Engineer: The target is an archaeal glucose-6-phosphate isomerase: MILNMANSAKIINDSEMKNEKMTSCGKLKVHFADDFREVVVNRIDTGCSTKSHYHNKETQIYLIVEGEGLMKIKNKRTGKVESKNVCSLSTILIPPNHVHQLINIGSSVLVHYEICTPPWREDDELFEEF

The starting binder is an antibody Fv: VH: QVQLQESGPGLVAPSQSLSITCTVSGFSLTKYNVNWVRQPPGKGLEWLGMIFGDDKTLYNSALKSRLSISKDNSKSQVFLKMNSLHTDDTARYYCARSDRGIMDYWGQGTTLTVSS VL: DIVLTQSPASLSASVGETVTITCRASGNVADLVAWYQQKQGKSPQLLVYYADKLEDGVPSRFSGSGSGTQYSLKINSLQPEDFGSYYCQHSYGKHKTFGGGTKLEIK

Where do they meet?

Analyst: Mostly on target loops. The heavy chain faces the target's K21 and its stretch W120, R121, E122, D123. The light chain meets M22, T23, K51, E122, L126 and F127. Numbering is sequential along each chain, with no antibody scheme. Every structure and binding outcome here is computed rather than measured.

Engineer: The first candidate is heavy F52V, in CDR-H2, where the phenylalanine rests against the target's R121 and E122. Is it predicted to bind less well than the starting design?

Analyst: Yes, far less well. No reliable pose emerges. Valine is probably too short to cover those long side chains as the ring does. The starting design remains the incumbent, our best so far.

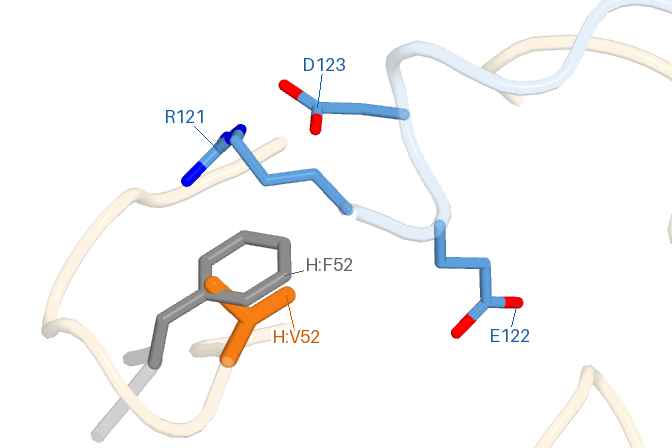
Heavy F52V near target R121, E122 and D123, with the old side chain gray, the new one orange and target residues blue. In every panel, a dashed line is a polar contact in that particular model; the discussion ignores those that don't recur across predictions.

Engineer: Light Y50T comes with light Y92I. Y50, in CDR-L2, touches the target's T23. Y92, in CDR-L3, lies against L126 and F127 and hydrogen-bonds to the F127 backbone. How would you describe the predicted impact?

Analyst: Strongly negative, so the incumbent stays. The binder has no dependable placement. Losing broad aromatic surfaces is a plausible cause, but I can't divide the blame between the mutations.

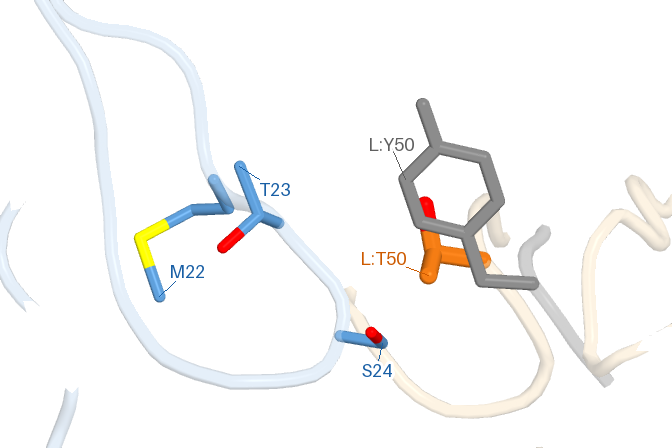
Light Y50T beside target M22, T23 and S24.

Engineer: Heavy K56, in CDR-H2, presses against the target's R121, positive charge near positive charge. Tighter or looser binding after K56D?

Analyst: Tighter, by prediction, and this becomes the incumbent. The aspartate still lies against R121 and now forms a salt bridge with it. Replacing repulsion with attraction likely explains the gain.

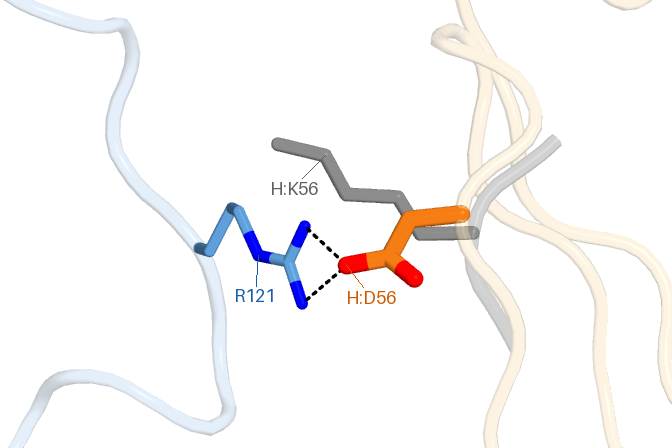
Heavy K56D beside target R121.

Engineer: Nearby, heavy L58 sits against the target's D123. With L58A, does the binder become less sticky?

Analyst: Yes, it is modelled as less sticky, and we keep leucine. The pose is uncertain, so I can only infer that alanine leaves a gap beside D123.

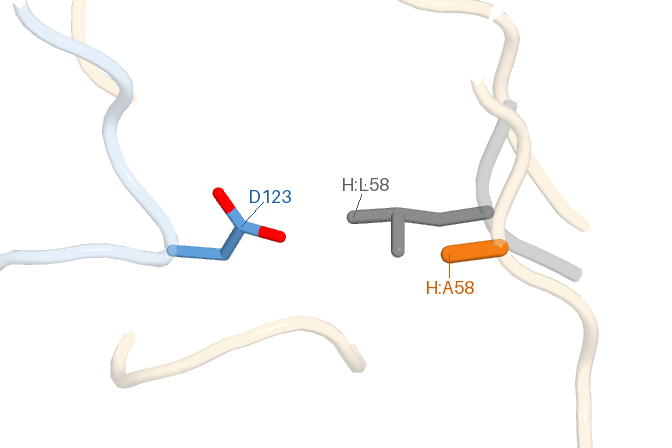
Heavy L58A beside target D123.

Engineer: Light Y92N alone replaces the tyrosine that contacts the target's F127 and hydrogen-bonds to its backbone. Will the target be bound less tightly?

Analyst: Yes, much less tightly in the prediction, so the incumbent holds. There is no trustworthy pose. Asparagine can form hydrogen bonds, but presumably lacks the reach and flat surface that suit F127.

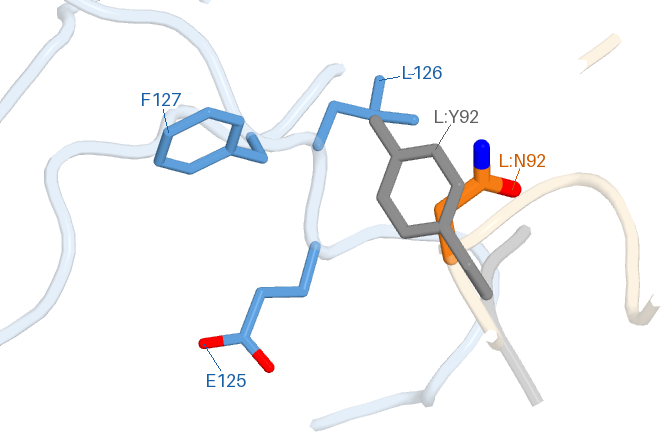
Light Y92N near target E125, L126 and F127.

Engineer: Take light D31M with light Y50V. D31, in CDR-L1, forms a salt bridge with the target's K51, and Y50 covers M22 and T23. Would this candidate bind less well than the incumbent?

Analyst: Yes, the prediction is far worse, and neither mutation is kept. The complex has no convincing arrangement. Methionine removes the charge and valine the ring, and either loss could be responsible.

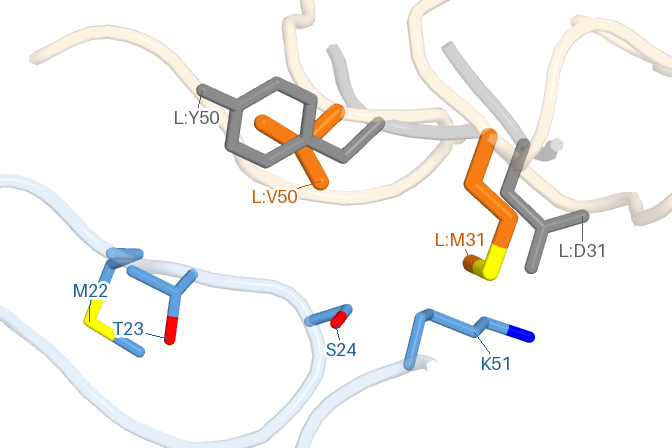
Light Y50V and D31M with target M22, T23, S24 and K51.

Engineer: Heavy K31R is paired with light A30Y. K31, in CDR-H1, has no consistent target contact, while A30, in CDR-L1, touches the target's F127. What impact do you expect on binding?

Analyst: Positive, most likely, and both enter the incumbent. Light Y30 lies against F127, heavy R31 grazes the target's V30 and A33, and heavy R100 gains a salt bridge to the target's E38. Tyrosine offers F127 more surface than alanine does, which may help, but neither mutation can be credited separately.

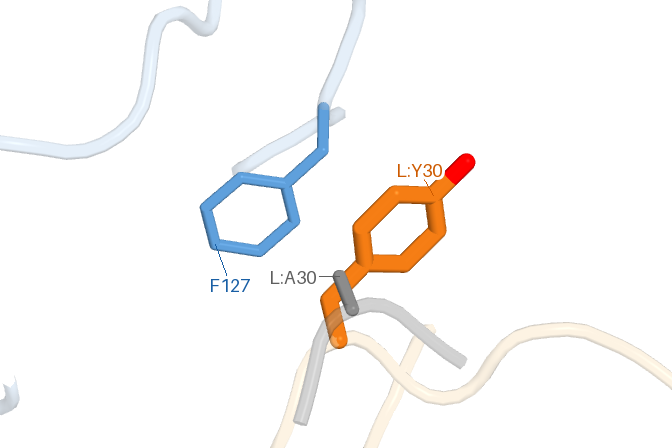
Light A30Y beside target F127.

Engineer: Heavy G101, in CDR-H3, hydrogen-bonds through its backbone to the target's E122. Tighter or looser with G101R?

Analyst: Predicted tighter, so R101 joins the incumbent. It keeps that bond, adds one to the E122 backbone, lies along E122 and E125, and forms a salt bridge with E125. Heavy F52 picks up contact with E122, while heavy N33 loses its hydrogen bond there. A long, positive side chain seems well matched to this acidic patch.

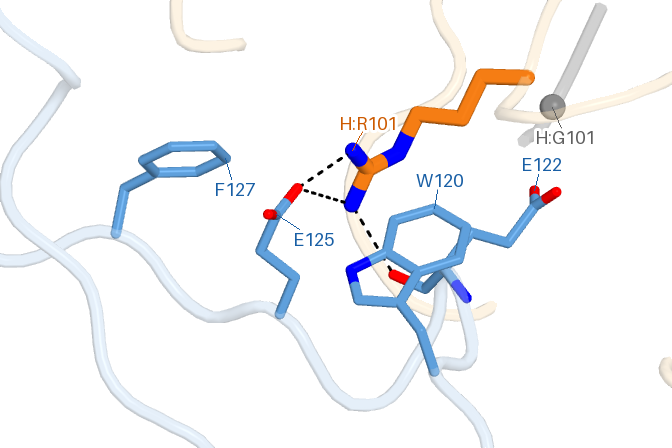
Heavy G101R among target W120, E122, E125 and F127.

Engineer: Light Y92F removes just the hydroxyl from the tyrosine that touches the target's L126 and F127 and bonds to the F127 backbone. Does the binder become less sticky?

Analyst: Yes, less sticky as computed, so tyrosine stays. Phenylalanine still meets F127, but the hydrogen bond and L126 contact disappear. Gains elsewhere, including a salt bridge from light E55 to the target's K21, don't compensate. The hydroxyl apparently helps anchor the ring.

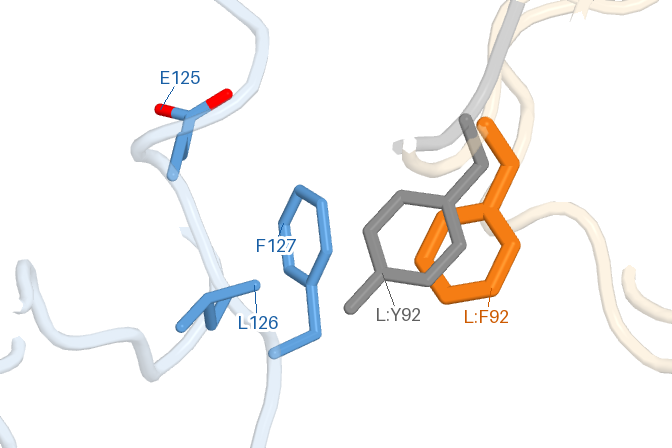
Light Y92F near target E125, L126 and F127.

Engineer: Heavy R101 hydrogen-bonds to the target's E122 and pairs with E125. Will the target be held less tightly after R101T?

Analyst: Yes, less tightly, the prediction says, and arginine remains. Threonine still touches E122 and bonds to it through its own backbone, but loses E125 and the bond to the E122 backbone. That suggests arginine's length and charge matter.

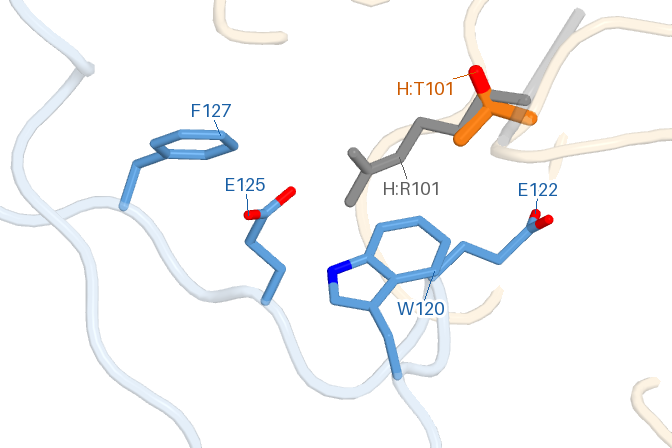
Heavy R101T among target W120, E122, E125 and F127.

Engineer: Heavy L58I comes with light D31N. The leucine contacts the target's D123, and the aspartate pairs with K51. Would this candidate bind less well?

Analyst: Yes, it is predicted to, leaving the incumbent unchanged. I58 only brushes D123, and N31 only brushes K51, without a salt bridge. Heavy F52 trades E122 contact for D123, and light Y92 loses L126. These conservative swaps alter branching and charge, and either could account for the decline.

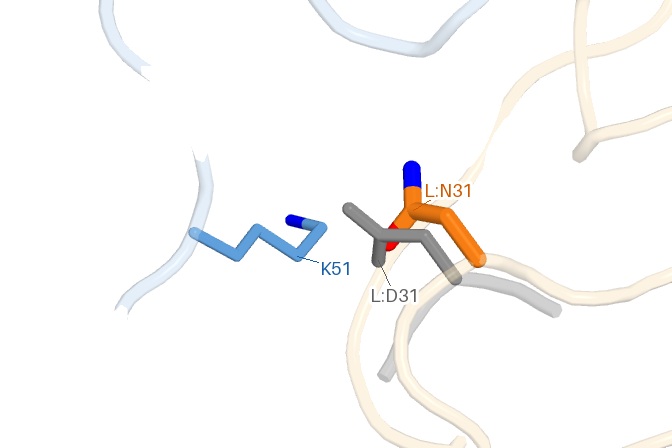
Light D31N beside target K51.

Engineer: Consider heavy D56E with light L32H. D56 forms a salt bridge with the target's R121, and L32, in CDR-L1, just grazes F127. How would you describe the impact?

Analyst: Very negative, by prediction, and both are discarded. Heavy E56 touches R121 without the salt bridge, while light H32 rests against F127. The longer acid may misplace its charge, or histidine may fit poorly. These contacts don't fully explain so large a drop.

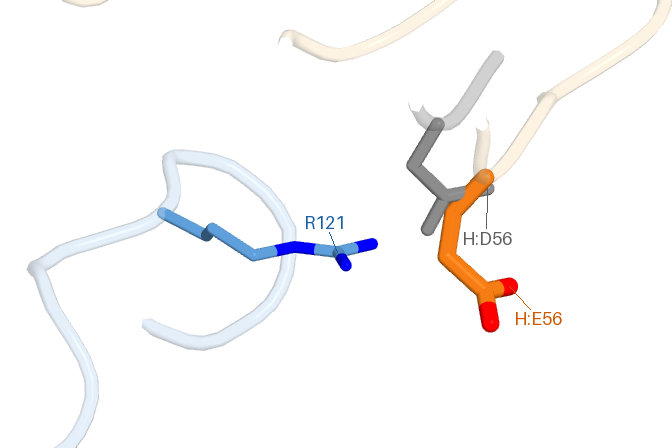
Heavy D56E beside target R121.

Engineer: Heavy L58S is combined with light Y92H. L58 lies against the target's D123, and Y92 engages L126 and F127, including the F127 backbone. Tighter or looser?

Analyst: Looser in the model, so the incumbent stands. S58 makes no lasting contact, and H92 keeps F127 but loses L126 and the hydrogen bond. Heavy R31 and N33 gain hydrogen bonds, but heavy F52 loses E122 and light K94 loses its salt bridge to the target's D123. Both shorter side chains may contribute to the decline.

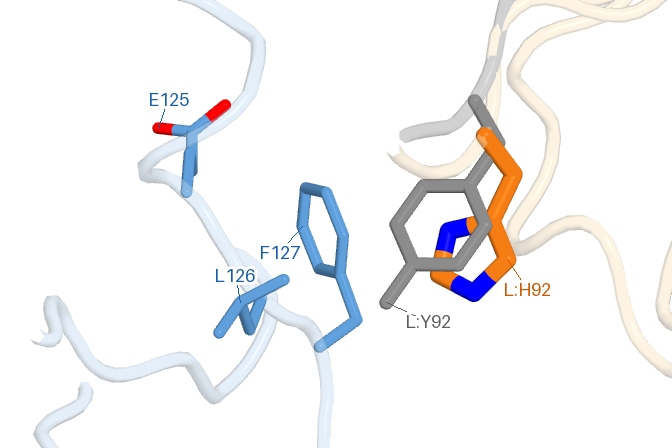
Light Y92H near target E125, L126 and F127.

Engineer: Heavy R101P replaces the arginine that bonds to the target's E122 and pairs with E125. Does the binder become less sticky?

Analyst: Yes, far less sticky as modelled, and we keep arginine. Proline touches E122, but the position's hydrogen bonds and salt bridge vanish, although heavy N33 regains its bond to E122. Proline lacks the backbone NH that glycine, threonine and arginine can donate, which may explain why it fares worse than threonine.

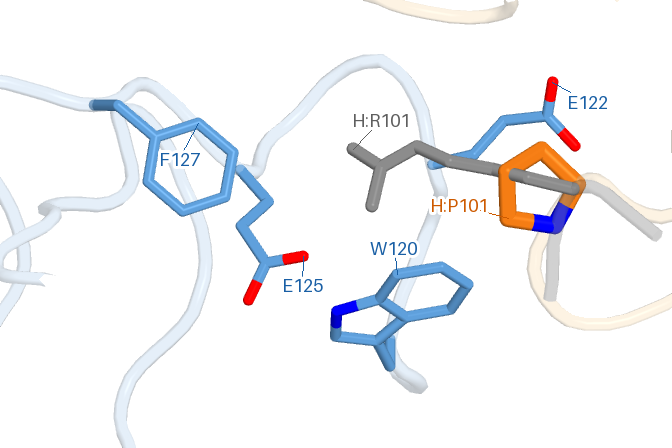
Heavy R101P among target W120, E122, E125 and F127.

Engineer: Heavy F52K puts lysine where the ring covers the target's R121 and E122. Will the target be bound less tightly?

Analyst: Yes, less tightly by prediction, so phenylalanine stays. K52 forms a salt bridge with D123 but brings positive charge close to R121. Heavy D56 stops packing against R121, and light K94 loses its salt bridge to D123. The new pairing apparently can't offset the repulsion and the missing ring.

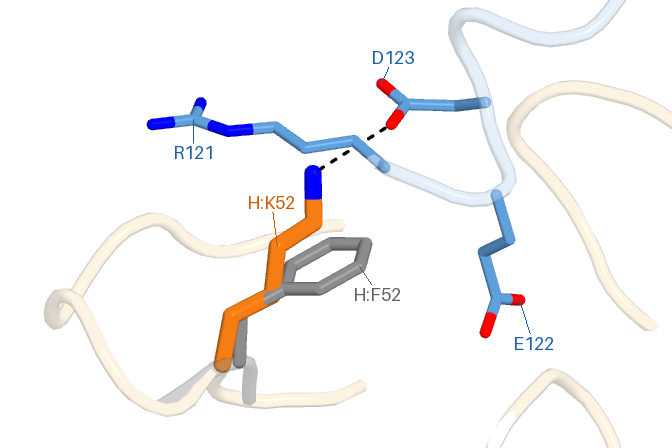
Heavy F52K near target R121, E122 and D123.

Engineer: Which design comes out best overall?

Analyst: The incumbent, carrying heavy K31R, K56D and G101R with light A30Y. It is predicted to bind far better than the starting design, with a confidently modelled interface.

Its sequence is: VH: QVQLQESGPGLVAPSQSLSITCTVSGFSLTRYNVNWVRQPPGKGLEWLGMIFGDDDTLYNSALKSRLSISKDNSKSQVFLKMNSLHTDDTARYYCARSDRRIMDYWGQGTTLTVSS VL: DIVLTQSPASLSASVGETVTITCRASGNVYDLVAWYQQKQGKSPQLLVYYADKLEDGVPSRFSGSGSGTQYSLKINSLQPEDFGSYYCQHSYGKHKTFGGGTKLEIK

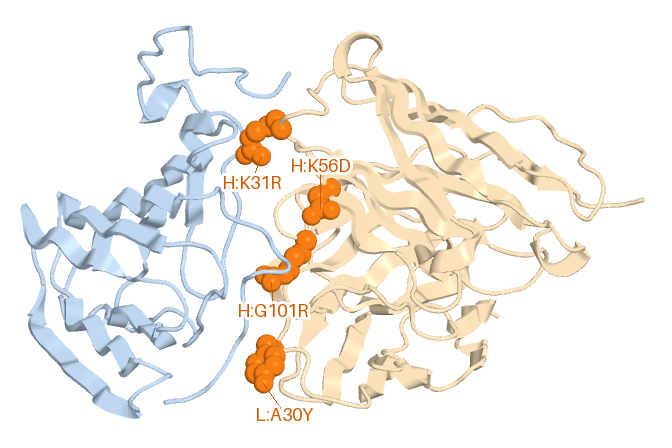
The whole final complex, with the target pale blue, the binder pale orange and side chains that differ from the start as orange spheres.

Engineer: What does this target want from a binder?

Analyst: The predictions favor matched charges and close packing along the target's R121 to F127 stretch. On the heavy chain, that means aspartate at 56 alongside D54 to meet R121, phenylalanine at 52 over R121 and E122, leucine at 58 against D123, and arginine at 101 for E122 and E125. On the light chain, they favor tyrosine at 92, with both ring and hydroxyl, for L126 and F127.

Light Y30 against F127 and heavy R31 against the target's V30 are favored as a pair. Light D31 facing K51 and light Y50 over M22 and T23 look worth keeping, though neither is changed in isolation.

The predictions argue against positive charge beside R121, smaller side chains at heavy 52, heavy 58 or light 92, and proline at heavy 101. Even a near match, such as phenylalanine for light Y92, can give up a contact this site appears to need.